The target is a monooxygenase from Mycobacteroides franklinii. Its site, where helices lie beside beta strands, is approached by the variable domains of an antibody.

Target sequence: MSEPIVFINMFELAADKVDAFLAGWKKRAEFMAEQPGFLSFRIHRAIVPGTRFQLVNIATWESIEALTTATGNDRFQSMVREAAAEFDAVAYPAVYHVALEV

Starting antibody: VH: EVQLVESGGGLVQPGGSLRLSCATSGFTFSRYQMSWVRQAPGKGLVWIGEVQKGEGEANYTPSLKDQFTISRDNAKNTLYLQMNSLRAEDTAVYYCTRDEDNGFFLPFNYFDYWGQGTLVTVSS VL: DIQMTQSPSSLSASVGDRVTITCRASQDIYIALNWYQQKPGKAPKLLIYYAKILQSGVPSRFSGSGSGTDFTFTISSLQPEDIATYYCQQGFSTTRTFGQGTKLEIK

The predicted pose of the binder on its target:
Amino acid sequence: MSEPIVFINMFELAADKVDAFLAGWKKRAEFMAEQPGFLSFRIHRAIVPGTRFQLVNIATWESIEALTTATGNDRFQSMVREAAAEFDAVAYPAVYHVALEV
Amino acid sequence: EVQLVESGGGLVQPGGSLRLSCATSGFTFSRYQMSWVRQAPGKGLVWIGEVQKGEGEANYTPSLKDQFTISRDNAKNTLYLQMNSLRAEDTAVYYCTRDEDNGFFLPFNYFDYWGQGTLVTVSS
Amino acid sequence: DIQMTQSPSSLSASVGDRVTITCRASQDIYIALNWYQQKPGKAPKLLIYYAKILQSGVPSRFSGSGSGTDFTFTISSLQPEDIATYYCQQGFSTTRTFGQGTKLEIK
């Protein structure tokens, strides 16, 4: 049984790096949007300046297999490595099913 | 280049204690989870535990958690394994390894870089 | 804890042979299965992560497949330098676990 999943990635980075990070994220998001099994993404920026996770990406994919296939792409891996080095960002990814919906 | 170098192994008597170190270089140490894995002579690999990124907590193989403590010193780029109440079955090569979860994708672990290992022998 | 069972425990093959090793997880681990090579007297080396992704610098004769509970590691054409013990390892749960290993020898 393959059901859609929610991918959440929380980013710890300096607030003054957020705009530059978002500019680079757009390229990665555009690549991911073309991959099989992609459903949606939305990246969120913190409202309160002292918030630990300045950015949170929430994406939906048809399956973990689809997400893993897309992220295993060499072009995407290269873009990620460049971003990690440039922004001194720490990522906290996790994968979820919807447990409750109102 | 990524390097991991274990030290502190040696001969210790049953019931004794030993502290292993793993010096790291070539990457931003605090951004990575780190693990210890051991291998008894002629046997397979056994994961001991990990310490999470940053000032994170440690997690252990349940049967080993009372005996071992994993810690990190991010200022010194060093991972530690404190071993207590050692027994003959703890004789093994102890490896430190970088516990990678691909950072930006999935929380599934893999061990991408390993040290050369340090031998701990527990014998009367 | 998730138990990982490798088959076979050992095998002998000739240079040029196709070699297949299997790994079974005691529960669904999706694609969180990794393969390591350990040559005698050396540390393990990552070959494949997430079931099928080759680590940088690993020769293309190595491959992996599978998902869920059943996984396969293949060497398409065995080379003399491939003498080693091979381990699978699940990275799904907090407590990481390894298979018991498969010792590969040249006939």
């Amino acid at each position: 049984m393959s059901e859609p999943i929610v991918f959440i990635n929380m980013f710890e980075l300096a607030a003054d790096k957020v705009d530059a990070f978002l500019a680079g994220w757009k390229k990665r998001a555009e690549f991911m949007a073309e991959q099989p099994g992609f459903l949606s993404f939305r990246i969120h920026r913190a409202i309160v300046p002292g918030t630990r996770f300045q950015l949170v990406n929430i994406a939906t994919w048809e399956s973990i297999e689809a997400l893993t296939t897309a992220t295993g792409n060499d072009r995407f891996q290269s873009m990620v490595r460049e971003a990690a080095a440039e922004f001194d960002a720490v990522a906290y990814p996790a994968v979820y099913h919807v447990a409750l919906e109102v | 280049e990524v390097q991991l170098v274990e030290s502190g192994g040696g001969l210790v008597q049953p019931g004794g204690s030993l502290r292993l170190s793993c010096a790291t270089s070539g990457f931003t140490f605090s951004r990575y989870q780190m693990s210890w894995v051991r291998q008894a002579p002629g046997k397979g690999l056994v994961w001991i535990g990990e310490v999470q990124k940053g000032e994170g907590e440690a997690n252990y193989t349940p049967s080993l958690k009372d005996q071992f403590t994993i810690s990190r010193d991010n200022a010194k780029n060093t991972l530690y394994l404190q071993m207590n109440s050692l027994r003959a079955e703890d004789t093994a090569v102890y490896y430190c390894t970088r516990d990678e979860d691909n950072g930006f994708f999935l929380p599934f672990n893999y061990f991408d870089y390993w040290g050369q290992g340090t031998l701990v022998t527990v014998s009367s | 804890d998730i138990q990982m069972t490798q088959s076979p425990s050992s095998l002998s093959a000739s240079v040029g042979d196709r070699v297949t090793i299997t790994c079974r997880a005691s529960q669904d681990i999706y694609i969180a299965l990794n393969w390591y090579q350990q040559k005698p007297g050396k540390a393990p080396k990552l070959l494949i992560y997430y079931a099928k992704i080759l680590q940088s610098g690993v020769p293309s004769r190595f491959s992996g497949s599978g998902s869920g509970t059943d996984f396969t590691f293949t060497i398409s054409s065995l080379q003399p330098e491939d003498i080693a013990t091979y381990y699978c390892q699940q990275g799904f749960s907090t407590t990481r676990t390894f298979g018991q290993g498969t010792k590969l020898e040249i006939k």

Antibody residues carry H: or L: for the heavy or light chain and are numbered sequentially along each; target residues have no prefix. All structures and effects on binding are a prediction model's presumably reasonable guesses, not measurements. The starting antibody is the first template, and only a design that ranks higher replaces it.

Design 1 combines H:F105R with L:Y30D and ranks lower. In the template, H:Phe105 rests against Thr71, Phe76, Gln77 and Val80, and L:Tyr30 against Ile64. The variant cannot be placed reliably, perhaps because charges suit these largely nonpolar contacts poorly.

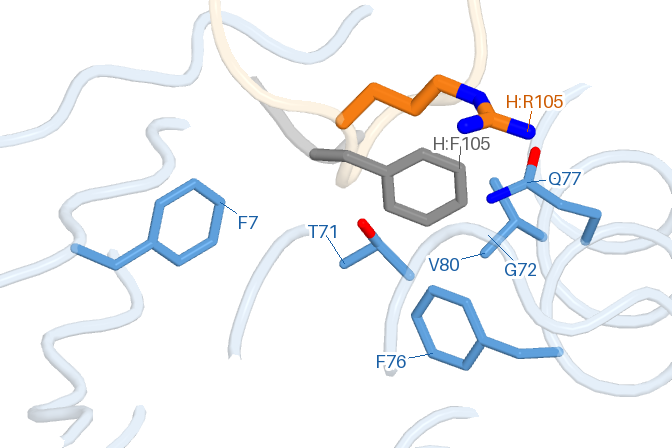
H:F105R near Thr71, Phe76 and Val80, with the old side chain gray, the new one orange and target residues blue. Each close-up shows one of several predicted models, with close polar atoms joined by dashes; the discussion ignores those that don't recur across predictions.

Design 2, H:N102T with H:L106F, leaves predicted affinity about level, so the template stays. Position H:102 remains peripheral, while H:Phe106 keeps leucine's contact with Leu67 but not Thr68. H:Phe104 loses its backbone hydrogen bond to Asn9, with no evident net cost.

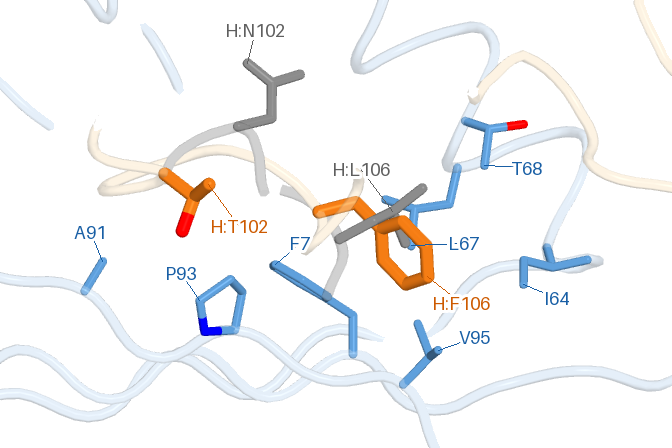
H:L106F and H:N102T with Leu67, Thr68, Ala91 and Pro93.

Design 3, H:P107I, is predicted to improve binding and becomes the template. Isoleucine retains proline's contacts with Ala94 and Val95 and adds Phe7, Thr68 and Pro93, while H:Phe105 reaches Trp25. This broader hydrophobic packing probably outweighs the withdrawal of H:Leu106 from Leu67 and Thr68.

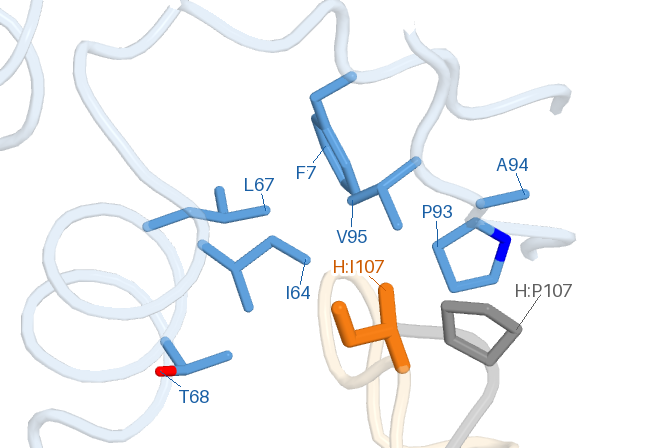
H:P107I among Phe7, Thr68, Pro93, Ala94 and Val95.

Design 4 pairs H:K53M with H:F108V, a large predicted loss. H:Lys53 had lain against Tyr92 and hydrogen-bonded to the Ala91 backbone, while H:Phe108 covered Ile64. No dependable pose emerges. Methionine lacks lysine's donor group and valine lacks the ring's reach, so either could be responsible.

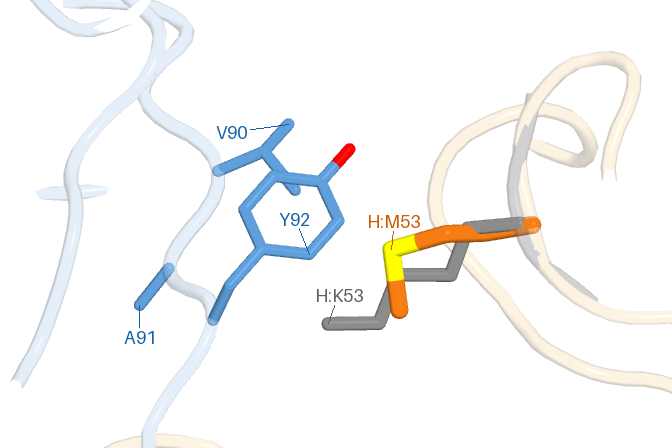
H:K53M, laid onto the template's pose, beside Val90, Ala91 and Tyr92.

With H:E100L in design 5, predicted affinity rises, and the substitution is kept. Glutamate's salt bridge to Arg81 gives way to a glancing leucine contact, which hardly explains the gain. The benefit may lie elsewhere: H:Lys53 now meets Val90, L:Ile31 meets Glu65, and L:Tyr49 hydrogen-bonds to the Gly72 backbone.

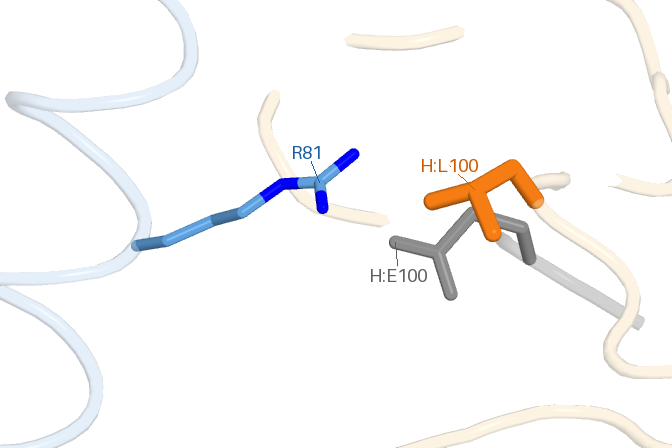
H:E100L beside Arg81.

Design 6, H:F105D with L:Y49F, is predicted to impair binding. H:Phe105 sits in an aromatic pocket that includes Phe7, Phe11, Trp25 and Phe76. Aspartate hydrogen-bonds to Asn9 but keeps only part of that packing, and burying its charge is probably costly. Removing the L:Tyr49 hydroxyl also ends the bond to Gly72.

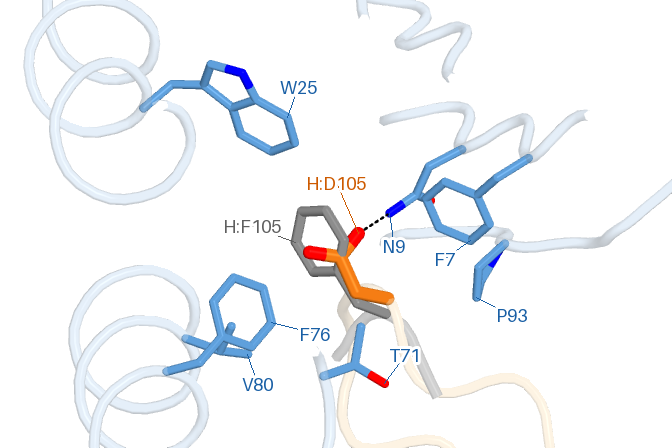
H:F105D among Phe7, Asn9, Trp25 and Phe76.

Design 7 introduces H:R31L and H:N102G and ranks higher; both are carried forward. Position H:31 trades a salt bridge with Asp88 for packing on Ala84 and Ala85, whose methyl groups suit leucine. H:Gly102, like the asparagine, only grazes the target, though it may let the loop adjust. Arg81 gains packing from H:Leu100 and a hydrogen bond from H:Tyr110. The credit cannot be divided between the substitutions.

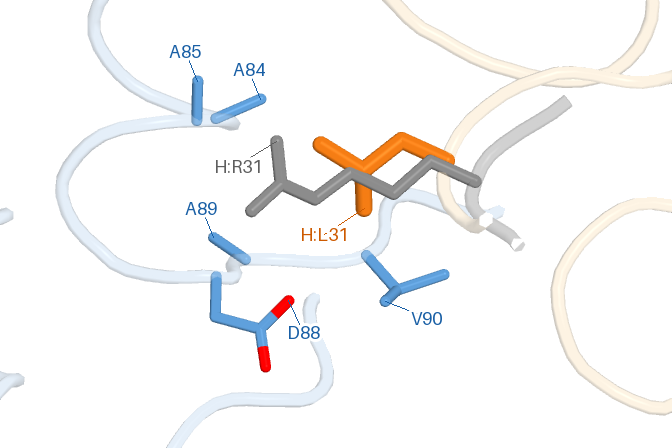
H:R31L near Ala84, Ala85 and Asp88.

In design 8, H:F104Y and H:D112E make predicted affinity fall sharply. Tyrosine still lies against Val80, Arg81 and Ala84 and adds Ala91, but the backbone hydrogen bond to Gln77 is gone. Glutamate preserves aspartate's salt bridge with Arg81. These modest changes do not readily explain so large a loss.

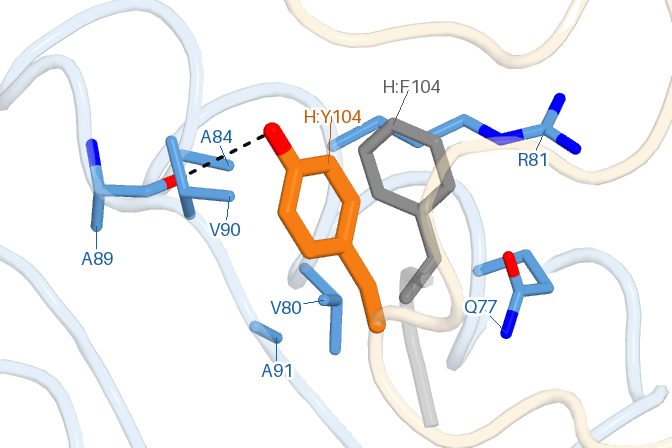
H:F104Y with Gln77, Val80, Arg81, Ala84 and Ala91.

Design 9, H:L100K with H:F105N, ranks far lower. Lysine puts a positive charge beside Arg81, where leucine had packed, and asparagine gives up the aromatic pocket, touching only Thr71. Repulsion and lost hydrophobic burial plausibly both contribute.

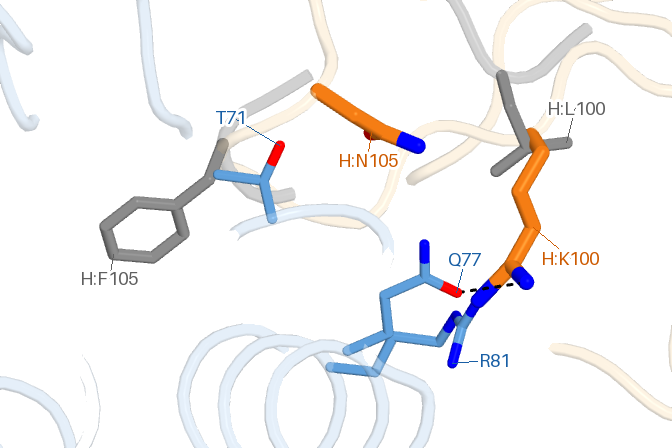
H:F105N and H:L100K near Thr71, Gln77 and Arg81, with the template laid onto the new pose.

H:K53Y, alone in design 10, is predicted to be harmful. Tyrosine keeps the Val90 contact and the hydrogen bond to the Ala91 backbone but loses Tyr92. Elsewhere, H:Leu31 leaves Ala84 and H:Leu100 leaves Arg81. Flexible lysine seems to fit along this strand better than a rigid ring.

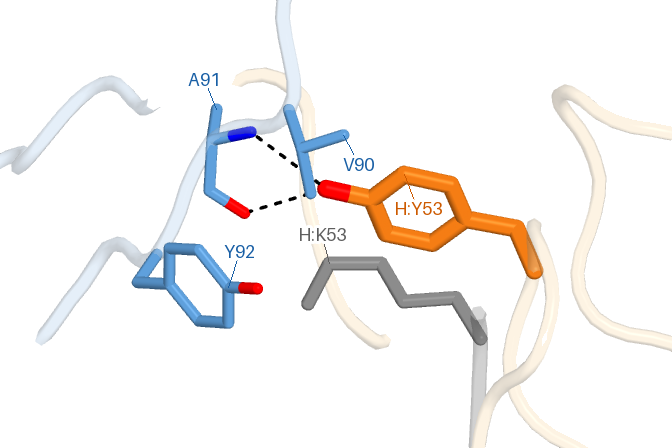
H:K53Y beside Val90, Ala91 and Tyr92.

Design 11 joins H:F108K to H:D112W, with a steep predicted loss. The substitutions remove a ring lying on Ile64 and Thr68 and the carboxylate paired with Arg81. Either could matter, but the variant has no trustworthy pose to inspect.

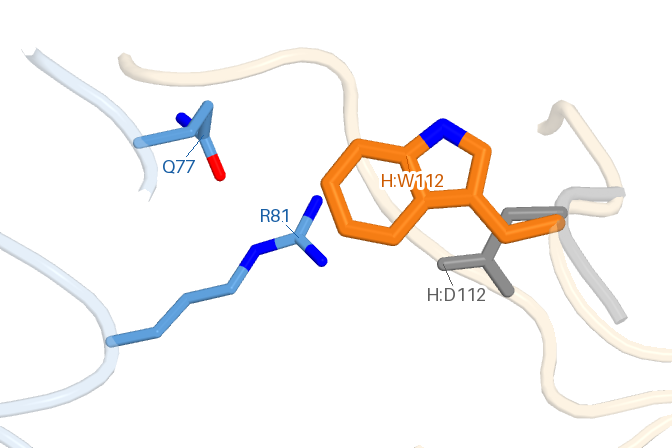
H:D112W, laid onto the template's pose, near Gln77 and Arg81.

Design 12, L:Y49S with L:Y50W, is predicted to impair binding severely. Tryptophan preserves the contacts of L:Tyr50 with Thr68 and Gly72, whereas serine appears too short to bond to Gly72 as L:Tyr49 did. H:Leu100, H:Tyr110 and H:Asp112 all lose their hold on Arg81, suggesting that the disturbance spreads to the heavy chain.

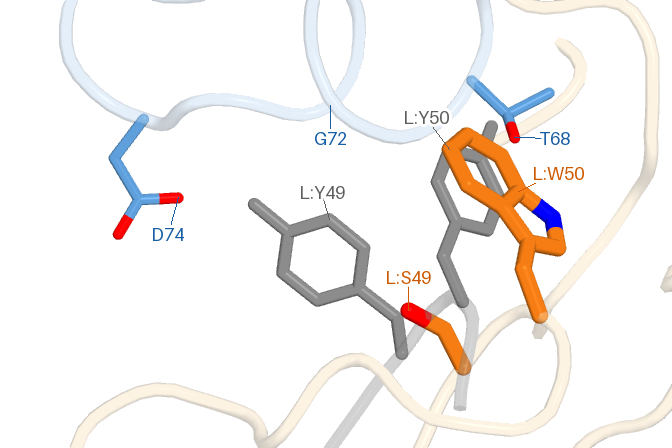
L:Y50W and L:Y49S with Thr68, Gly72 and Asp74.

Design 13 carries H:F104N and H:F105N, and predicted affinity falls steeply. H:Asn104 keeps the backbone bond to Gln77, but its packing shrinks to Val80. H:Asn105 bonds to Asn9 and, of the pocket's rings, retains only Phe76. A new hydrogen bond apparently cannot replace the surface that the phenylalanines buried.

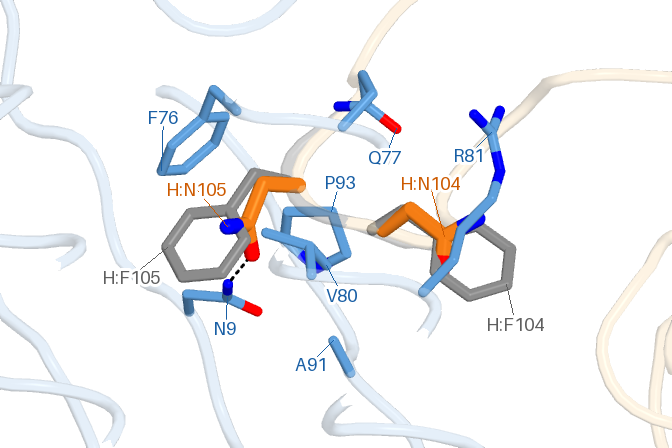
H:F104N and H:F105N among Asn9, Phe76, Gln77 and Val80.

Design 14, H:T28S with H:L106V, ranks much lower. Serine loses only a faint contact with Ala85. Valine gives up leucine's packing on Thr71 and Gln77 and merely brushes Pro93, while H:Phe104 changes partners and H:Phe105 loses Phe11. The shorter, beta-branched residue may reshape the loop, although its effect is not isolated.

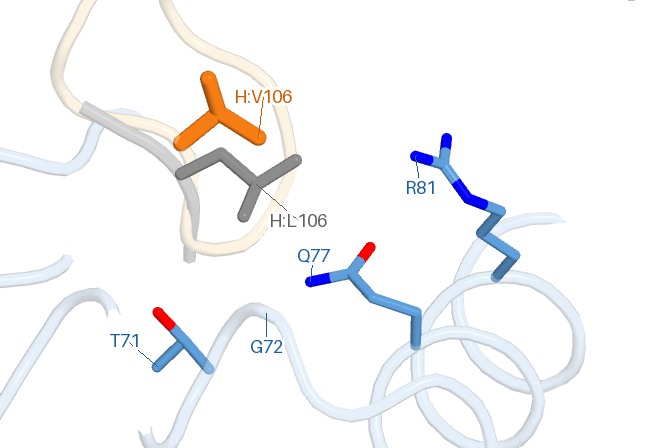
H:L106V near Thr71, Gly72, Gln77 and Arg81.

H:F104H and L:I31K, together in design 15, are predicted to be very harmful. H:Phe104 had covered Val80, Arg81 and Ala84, and L:Ile31 had rested on Glu65 and Thr68. More polar replacements may serve these contacts poorly, but the modelled complex is too uncertain to show how.

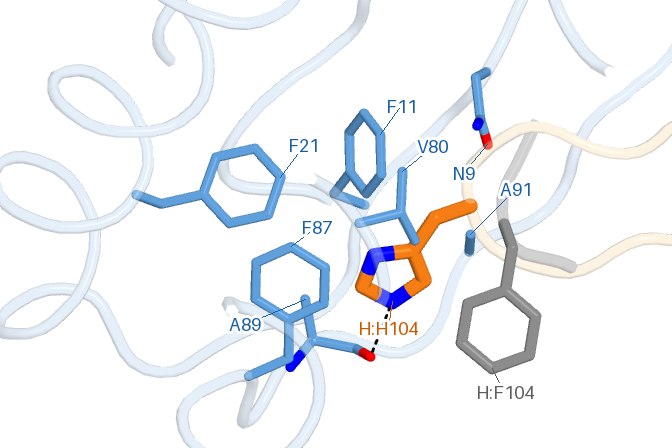
H:F104H with Asn9, Phe11, Phe21 and Val80.

Design 16, L:I31R, brings a large predicted loss. Where isoleucine simply packed, arginine hydrogen-bonds to Thr68, Thr69 and the Glu65 backbone. However, the antibody shifts, parting H:Leu31 from Ala84 and H:Lys53 from Val90. Accommodating the long side chain probably costs more than its bonds return.

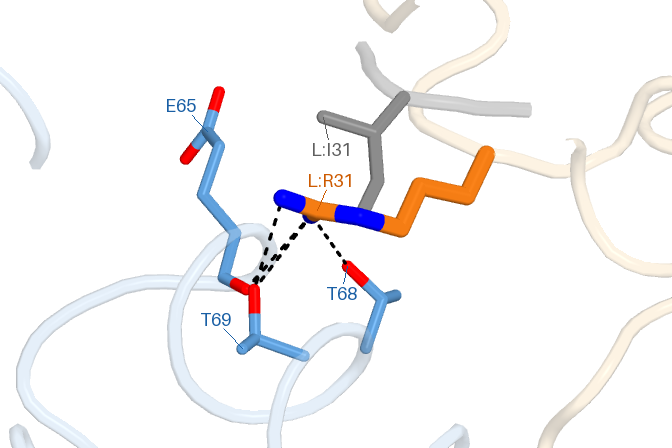
L:I31R beside Glu65, Thr68 and Thr69.

Design 17 combines H:T28K with L:I53S for a predicted gain and becomes the template. Threonine scarcely reached Ala85; lysine packs against it, hydrogen-bonds to its backbone and forms a salt bridge with Asp88. Serine gives up isoleucine's contact with Gly72. The lysine contacts offer a plausible explanation, but neither substitution is tested alone.

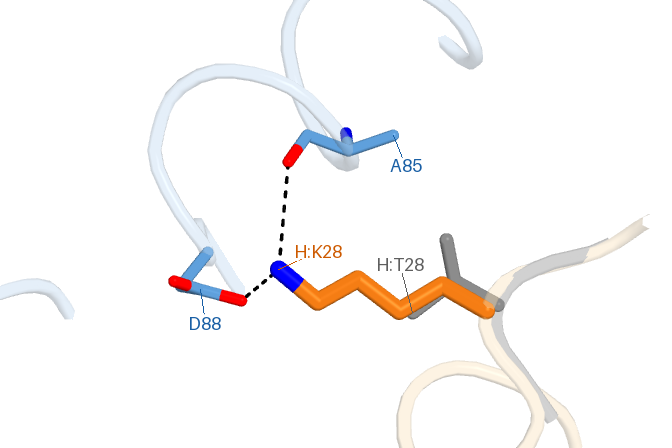
H:T28K beside Ala85 and Asp88.

Design 18 places L:I31R on this new template and ranks far lower. Isoleucine had again packed on Glu65 and Thr68, and this time the arginine variant has no reliable pose. The repeated result suggests that a compact nonpolar residue fits better here, despite the nearby glutamate.

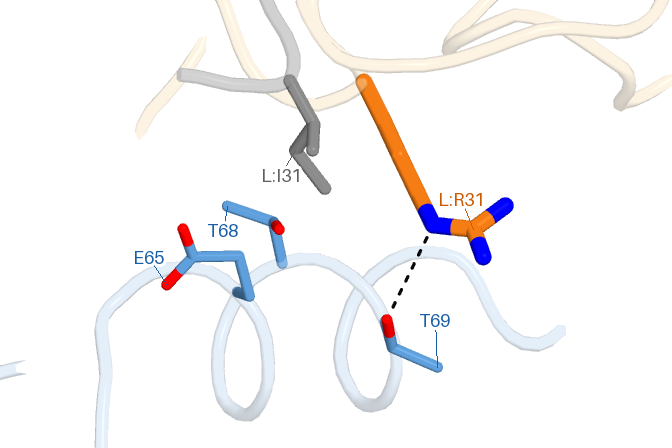
L:I31R with Glu65, Thr68 and Thr69.

Design 17 is the best overall, ranking far above the start with a confidently predicted interface. It carries H:T28K, H:R31L, H:E100L, H:N102G, H:P107I and L:I53S.

Final antibody: VH: EVQLVESGGGLVQPGGSLRLSCATSGFKFSLYQMSWVRQAPGKGLVWIGEVQKGEGEANYTPSLKDQFTISRDNAKNTLYLQMNSLRAEDTAVYYCTRDLDGGFFLIFNYFDYWGQGTLVTVSS VL: DIQMTQSPSSLSASVGDRVTITCRASQDIYIALNWYQQKPGKAPKLLIYYAKSLQSGVPSRFSGSGSGTDFTFTISSLQPEDIATYYCQQGFSTTRTFGQGTKLEIK

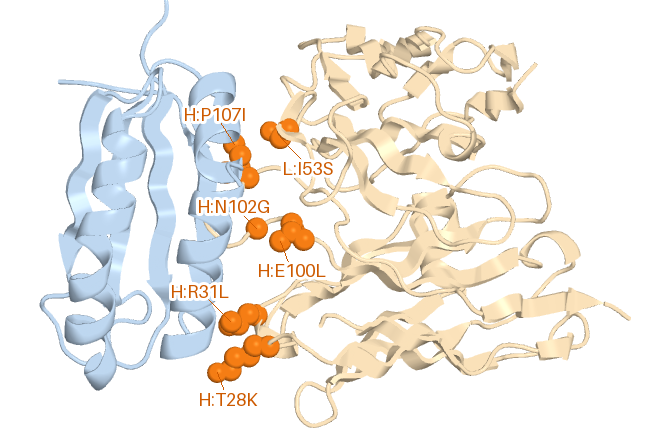
The whole final complex, with the target pale blue, the antibody pale orange and side chains that differ from the start as orange spheres.

The predictions favor a hydrophobic third heavy-chain loop at the center of the interface. H:Phe105 fills the aromatic pocket, H:Phe104 lies along Val80, Arg81 and Ala84, and H:Ile107 covers Pro93 to Val95. H:Leu106 and H:Phe108 extend the packing over the helices.

Around this core, they favor leucine at H:31 against the alanines, lysine at H:28 near Asp88, and lysine at H:53 along the Ala91 strand. Arg81 is held by H:Leu100, H:Tyr110 and H:Asp112, while L:Ile31, L:Tyr49 and L:Tyr50 cover the stretch from Glu65 to Gly72. Only the preferences at H:53, H:100, H:107 and L:31 rest on single substitutions; the others are inferred from pairs and contacts.

The predictions argue against polar replacements for the core phenylalanines, an added positive charge beside Arg81, and long basic side chains at L:31. On this surface, a new hydrogen bond is not expected to make up for disrupted packing.